# A helical minibinder against an anticodon-binding domain

The starting design was an 84-residue helical minibinder that lay against its target, an actinomycete protein containing a class I aminoacyl-tRNA synthetase anticodon-binding domain. All structures and binding effects described here were calculated, and none was observed experimentally.

Target sequence: MAEFTQACVPWLTGPFPTEEERAERGYGITPPPWDADRYDPAVFAQVAELVQTRIAVLSEVPSYVDFLFTDEPVIDEASWAKASKDAGILPDVIAALRELPSWDTESLKNTVVTVGEAHGLKLGKAQAPVRVAVTGRSVGLPLFESLEVLGRERTLRRLVRLSPDAA

Starting binder: PNKLQQLRMLFMEAFIGQFPGNLEEVFDKILAVDVSDEDVMHVFVTFVERLRADPEYGKYADEFEKQMEELISKKNDDLKSYLD

Predicted starting complex, target first:
């Protein structure tokens, strides 16, 4: 794991070639979408193993973790167009997560499963609007582990922004 | 050791084997890998995305996706819930 984390450093923190240097060489690492002071290696360490198992190449690493280091995810329109069909579940998910005593992977998963069942949805449909609201995309890290790392406040804020009756 | 890479290899076997006549047998192997439904569907979706982008094999991606989605829908309601 230490070797993998070290290999990720050029993609997470640089140093990054300038735009001019990339243009002259015809290649080079584009900086990630977060400000340098928003990156936290302790947070990355919590998800590093999950990242390693889900990527094919190191250049994919920033897109799997950007939601942890930005204030708001950029929402992929195609992903939300599909996931929003079940977004009616979000008010009940938000209410249940606000009251969740323990913010851990198992409790988060069970909450979404339970709310999904009340709406006639299996987990695949129930999780989709949650995943896109929190990460901006339909492909990423295991969702409930991601929510545990992201934390209650940031998770709820993102869900509220996309919920159909959030105001 | 890497179960997601095992899944990727099985999806490749499904794609390049005697399609469609061999597909269900390989799919049973996919279901036997000890991973979550979320992991199976993650690998499926990303495999198809990478296949679609391939300049030589991308023209087969839609039919492969359709055949796999039909098997998922037939054989596993939990995995089916991850489909559109």

From the binder's helix 1, Leu4 and Arg8 reached target Thr53. Helix 3 carried Glu38, Asp39, His42 and Arg50 across a largely charged surface that included target Arg54, Glu60, Tyr64 and Arg131. Helix 5 and the tail, binder residues 77 to 84, ran along target Lys122 to Gln127 and ended at target Lys82. Each new design was made from, and compared with, the best so far, called the baseline.

## The tail and helix 3

With p.Asp78Pro + p.Leu83Ala, predicted binding was far weaker. Binder Asp78 had formed a salt bridge with target Lys122, and the backbone of Leu83 had hydrogen-bonded to target Lys125. The variant could not be placed reliably. Proline removes the charge and may also have disturbed helix 5.

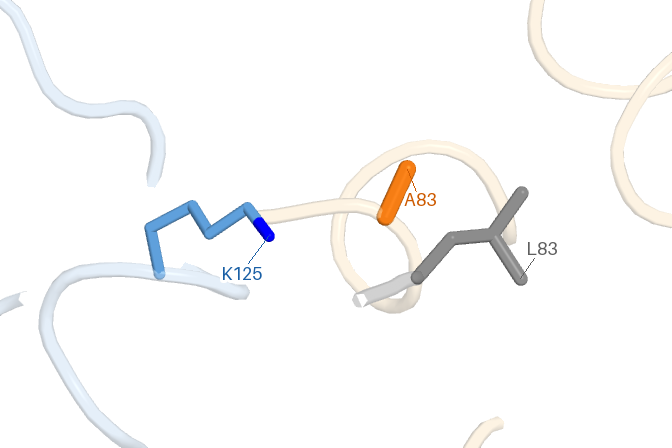
The p.Leu83Ala replacement overlaid on the baseline near target Lys125, with the old side chain gray, the new one orange and target residues blue. In every panel, a dashed line is a polar contact in that particular model; the text counts only contacts that most of the models share.

The design carrying p.Val45Ile + p.Leu83Phe ranked much worse. Binder Val45 had only grazed target Val139, and Leu83 hydrogen-bonded through its backbone, which phenylalanine could also do. No trustworthy complex emerged, and the old contacts did not explain why.

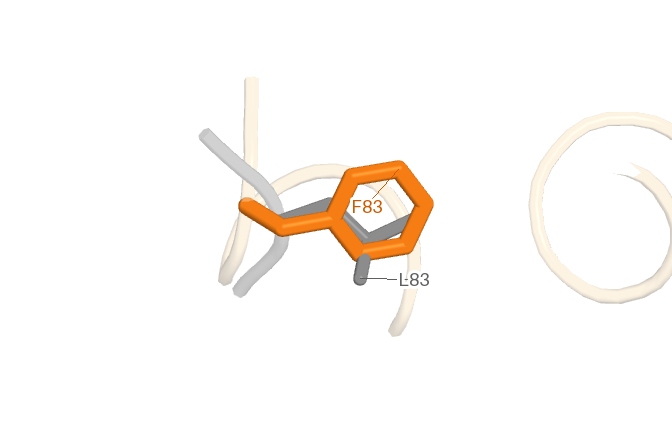
The p.Leu83Phe replacement, with no target residue near enough to draw.

Computed binding went down sharply with p.Glu69Lys + p.Asp77Glu. Binder Glu69, in helix 4, had no lasting target contact, while Asp77 rested against target Lys122. The charge reversal or the longer acid could have been responsible, but the variant's placement was too uncertain to tell.

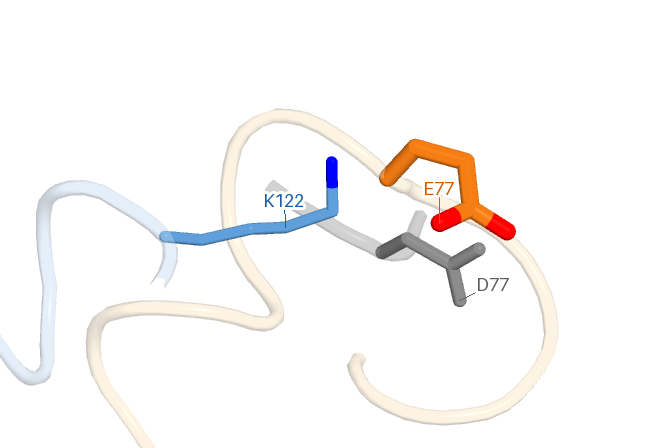
The p.Asp77Glu replacement overlaid on the baseline beside target Lys122.

The pair p.Glu38Gln + p.His42Tyr made a poorer predicted binder, with no dependable arrangement on the target. Binder Glu38 had paired with target Arg131, leaned on Pro142 and hydrogen-bonded to the Leu143 backbone, though it lay near the like-charged Glu145. Binder His42 had sat against target Arg54 and Tyr64, hydrogen-bonding to the arginine. Glutamine gives up the salt bridge, and tyrosine may have fitted poorly.

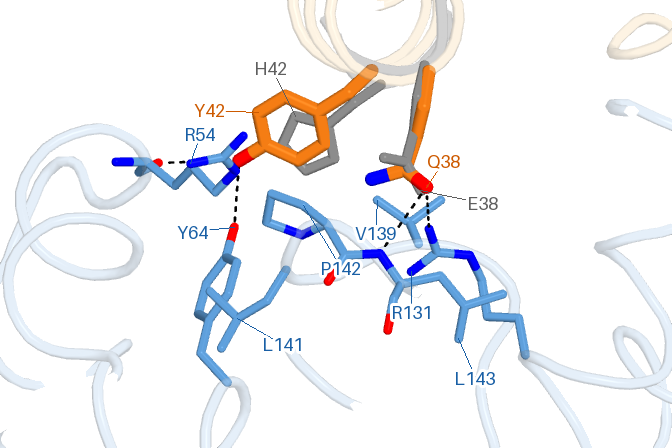
The p.Glu38Gln + p.His42Tyr replacements among target Arg54, Tyr64, Arg131, Pro142 and Leu143.

After p.Asp77Asn + p.Leu83Pro, the design was far less likely to bind, by the model, and its position was unresolved. Asparagine removed a negative charge beside target Lys122. Proline, which restricts the backbone and lacks an amide hydrogen, may have upset the tail's hydrogen bond to target Lys125.

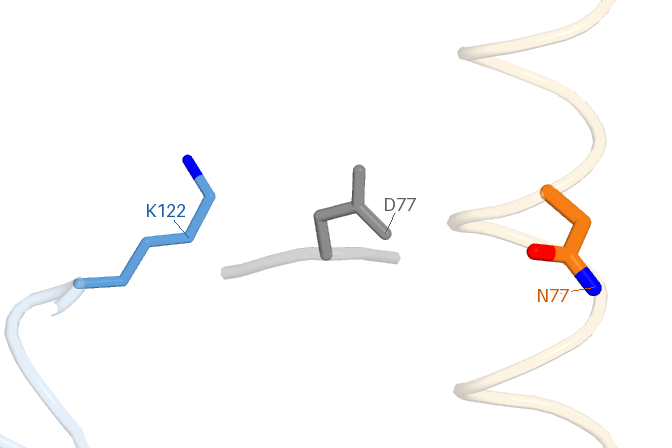
The p.Asp77Asn replacement overlaid on the baseline next to target Lys122.

With p.Glu38Asp + p.Glu49Asp, predicted binding was stronger. The shorter binder Asp38 left target Pro142, Leu143 and the nearby Glu145, but formed salt bridges with both Arg54 and Arg131. Binder residue 49 lost its faint touch on target Val139. Better charge pairing may have helped, although neither replacement was tested alone. Both entered the baseline.

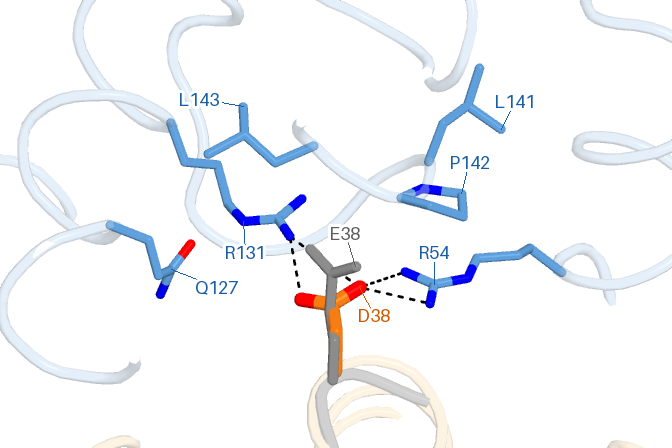
The p.Glu38Asp replacement among target Arg54, Arg131, Pro142 and Leu143.

The design with p.Thr46Leu + p.Asp84Gly ranked far worse. Binder Thr46 had brushed target Tyr64 and Val139, and leucine settled more firmly on the valine. Glycine, however, lost the packing and salt bridge that binder Asp84 had made with target Lys82. Releasing the tail may have outweighed the added hydrophobic contact.

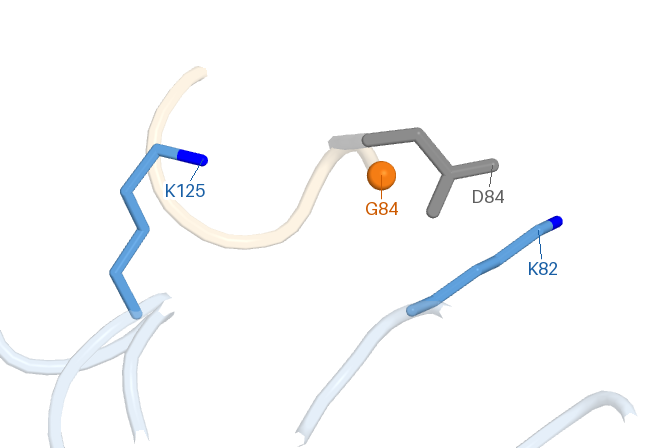
The p.Asp84Gly replacement with target Lys82 and Lys125.

## Around target Arg54 and the lysines

Computed binding fell steeply with p.Leu4Asp + p.Asp39Glu. In the baseline, binder Leu4 lay against target Thr53 and Arg54, and Asp39 formed a salt bridge with that arginine. Neither new side chain held a contact, and the binder sat differently. Both a nonpolar surface and the acid's reach may have mattered here.

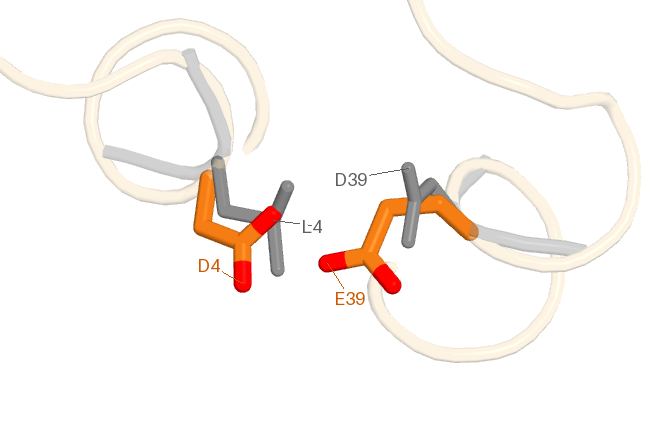
The p.Leu4Asp + p.Asp39Glu replacements, with the earlier binder overlaid on the new placement and no target residue within drawing range.

A much poorer predicted binder came from p.His42Asp + p.Arg50Trp, with no reliable placement. Binder His42 had lain against target Arg54 and Tyr64 and hydrogen-bonded to the Arg54 backbone, while binder Arg50 touched target Ala56 and paired with Glu60. Aspartate offers little packing surface, and tryptophan cannot form a salt bridge.

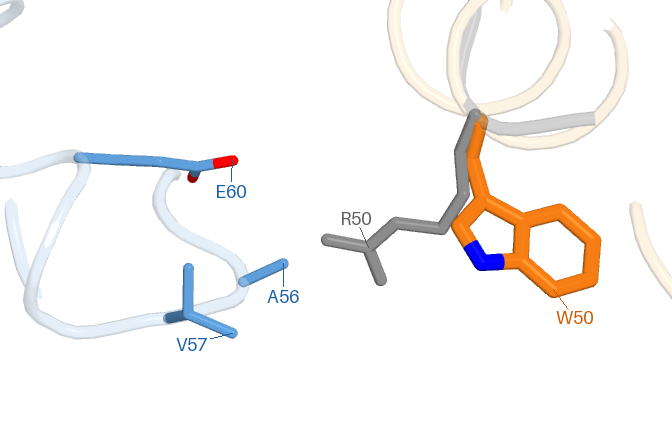
The p.Arg50Trp replacement overlaid on the baseline near target Ala56, Val57 and Glu60.

The combination p.His42Asp + p.Ser81Thr also ranked far worse and gave no credible complex. Binder Ser81 had nestled against target Lys122 and Gly124, hydrogen-bonding to the backbones of Gly124 and Lys125. Threonine's methyl group might have crowded this spot, but the missing ring at binder position 42 was an equally possible cause.

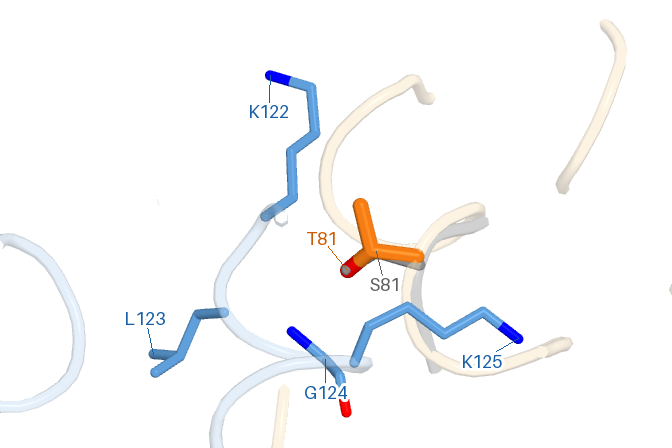
The p.Ser81Thr replacement overlaid on the baseline along target Lys122 to Lys125.

With p.Asp77Tyr + p.Asp84Pro, the design was much less likely to bind, by the model. Its placement was uncertain, but it had lost the acidic side chains facing target Lys122 and Lys82, which presumably suited this lysine-rich patch.

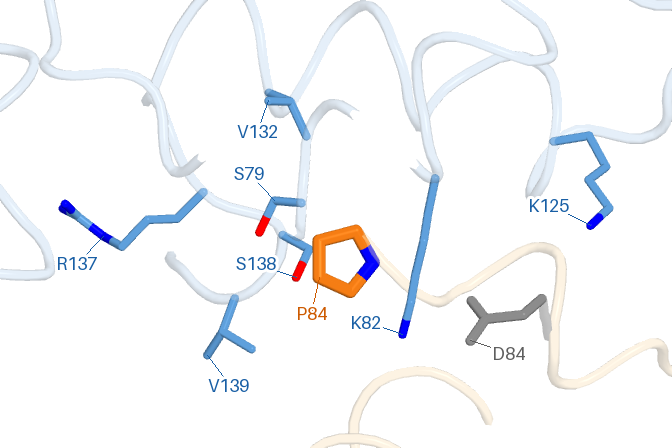
The p.Asp84Pro replacement overlaid on the baseline near target Lys82, Lys125 and Arg137.

Computed binding went up with p.Pro20Lys + p.Asp38Glu, and both were kept. Binder position 20, in helix 1, held no target contact before or after. The restored Glu38 kept the bridge to target Arg131 and regained Pro142 and the Leu143 backbone, again near Glu145. It gave up target Arg54, and binder His42 lost its hydrogen bond to that residue's backbone. Since opposite swaps at position 38 had each accompanied a gain, neither acid was shown to be superior, and the replacements away from the interface may have contributed.

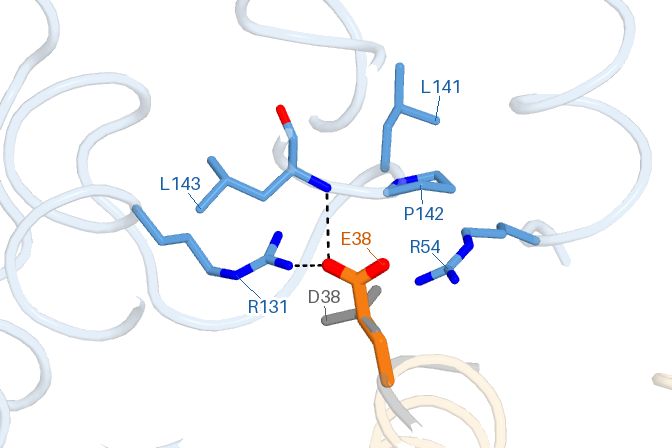
The p.Asp38Glu replacement with target Arg54, Arg131, Pro142 and Leu143.

For p.Glu38Arg + p.Asp84Leu, predicted binding was much weaker, and the complex could not be modelled with confidence. A positive charge at binder position 38 would probably repel target Arg131, and leucine could not preserve the salt bridge to target Lys82.

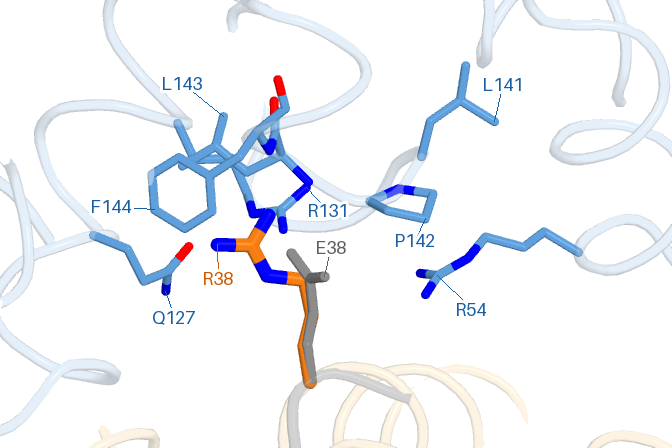
The p.Glu38Arg replacement overlaid on the baseline among target Arg54, Arg131 and Pro142.

## Helix 1 and the face of helix 3

The design with p.Leu4Ile + p.Asp84His ranked worse. Binder Ile4 still met target Thr53 but no longer Arg54, and His84 touched target Lys82 without a salt bridge. Elsewhere, binder Glu38 gained a bridge to target Arg54 and His42 a hydrogen bond to its backbone, apparently without making up for the losses.

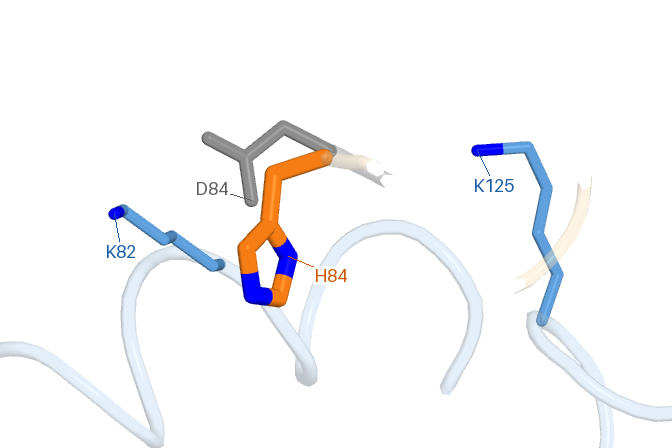
The p.Asp84His replacement beside target Lys82 and Lys125.

Predicted binding weakened with p.Arg8Ser + p.Asp77Glu. Binder Arg8 had hydrogen-bonded to the backbone of target Thr53, which serine seemed too short to reach. Binder Glu77 still lay against target Lys122, so the lost hydrogen bond was the more visible change, though not a proven cause.

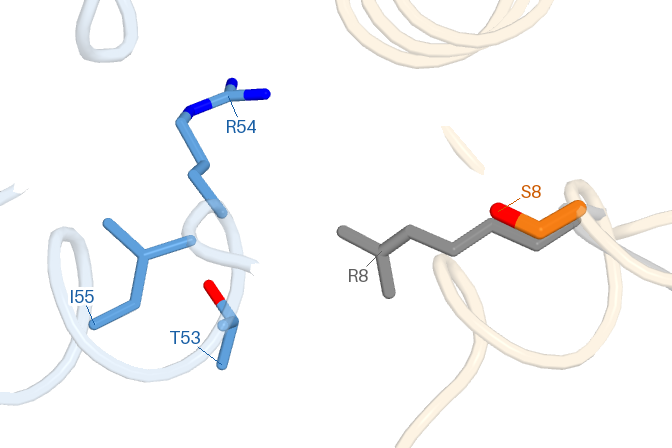
The p.Arg8Ser replacement near target Thr53, Arg54 and Ile55.

The pair p.Leu23Pro + p.His42Phe gave a better predicted binder and became the baseline. Binder position 23, in helix 2, had no persistent target contact in either form. Binder Phe42 gave up histidine's hydrogen bond to target Arg54, stayed against Arg54 and Tyr64, and extended to Val139. A nonpolar ring plausibly suited this niche, although the proline may have contributed indirectly.

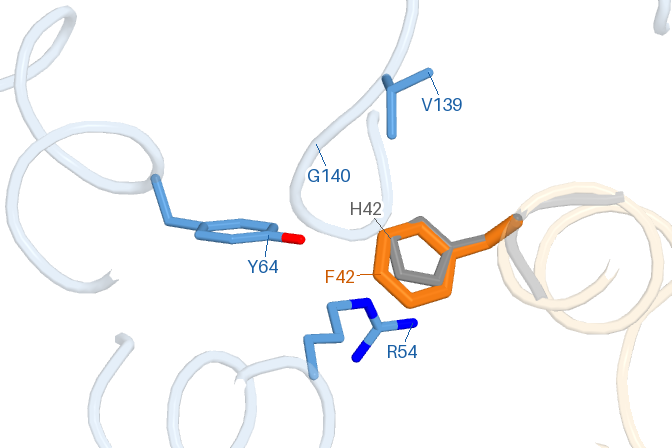
The p.His42Phe replacement among target Arg54, Tyr64, Val139 and Gly140.

Computed binding was essentially unchanged by p.Ile16Leu + p.Asp49Glu. Neither binder position engaged the target consistently, before or after these conservative replacements, and the baseline stood.

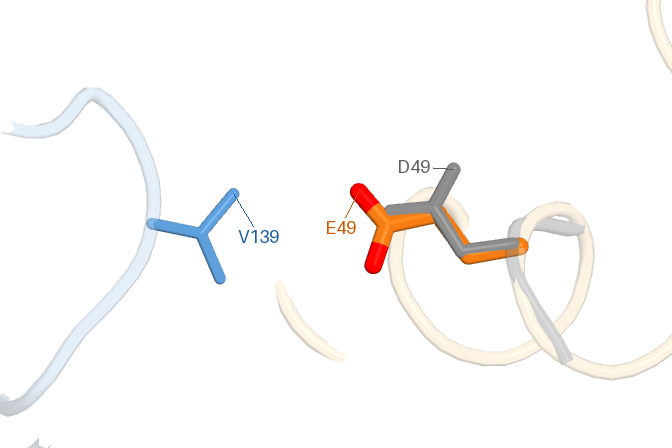
The p.Asp49Glu replacement near target Val139.

With p.Phe42His + p.Asp77Glu, the design ranked far worse. Binder His42 kept target Arg54 and Tyr64 but lost Val139, and Glu77 only skimmed target Lys122. This fitted a preference for phenylalanine, but every design containing Glu77 had fared worse, so the effects could not be separated.

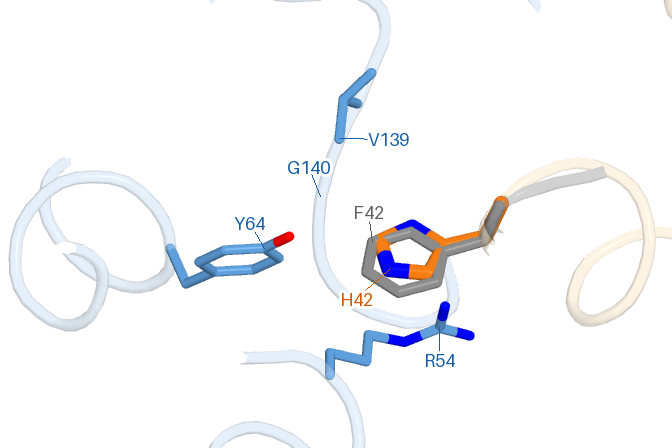
The p.Phe42His replacement with target Arg54, Tyr64, Val139 and Gly140.

## The interface as a whole

The best design carried p.Pro20Lys + p.Leu23Pro + p.His42Phe + p.Glu49Asp. It ranked far better than the start, with a confidently predicted interface in which Phe42 was the only new side chain in steady contact with the target.

Final binder: PNKLQQLRMLFMEAFIGQFKGNPEEVFDKILAVDVSDEDVMFVFVTFVDRLRADPEYGKYADEFEKQMEELISKKNDDLKSYLD

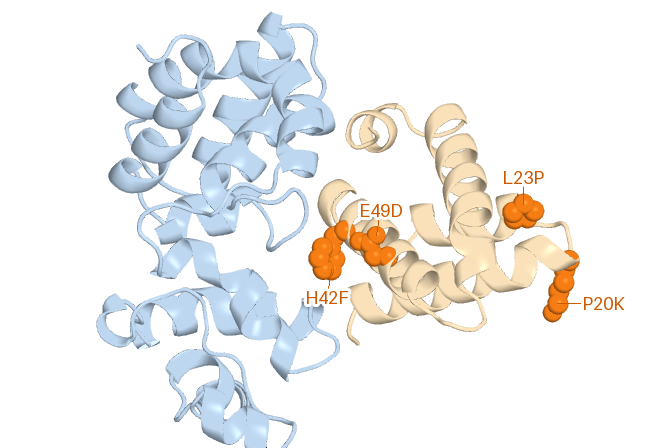
The final complex, with the target pale blue, the binder pale orange and side chains that differ from the start shown as orange spheres.

The predictions favored a nonpolar ring amid complementary charges, though paired replacements leave each preference tentative. On helix 3, that meant binder Phe42 against target Arg54, Tyr64 and Val139, glutamate or aspartate at binder position 38 for target Arg131, Asp39 for target Arg54, and Arg50 for target Glu60. On helix 1, they favored Leu4 against target Thr53 and Arg54, with the long Arg8 reaching the backbone there.

At the binder's C-terminal end, they favored Asp77 and Asp78 beside target Lys122, a small Ser81 and Tyr82 along target Gly124, Leu83 with its backbone bonded to target Lys125, and Asp84 paired with target Lys82. They argued against neutralizing or reversing the interface charges, lengthening Asp39 or Asp77, putting aspartate at binder positions 4 or 42, and introducing proline into helix 5 or the tail.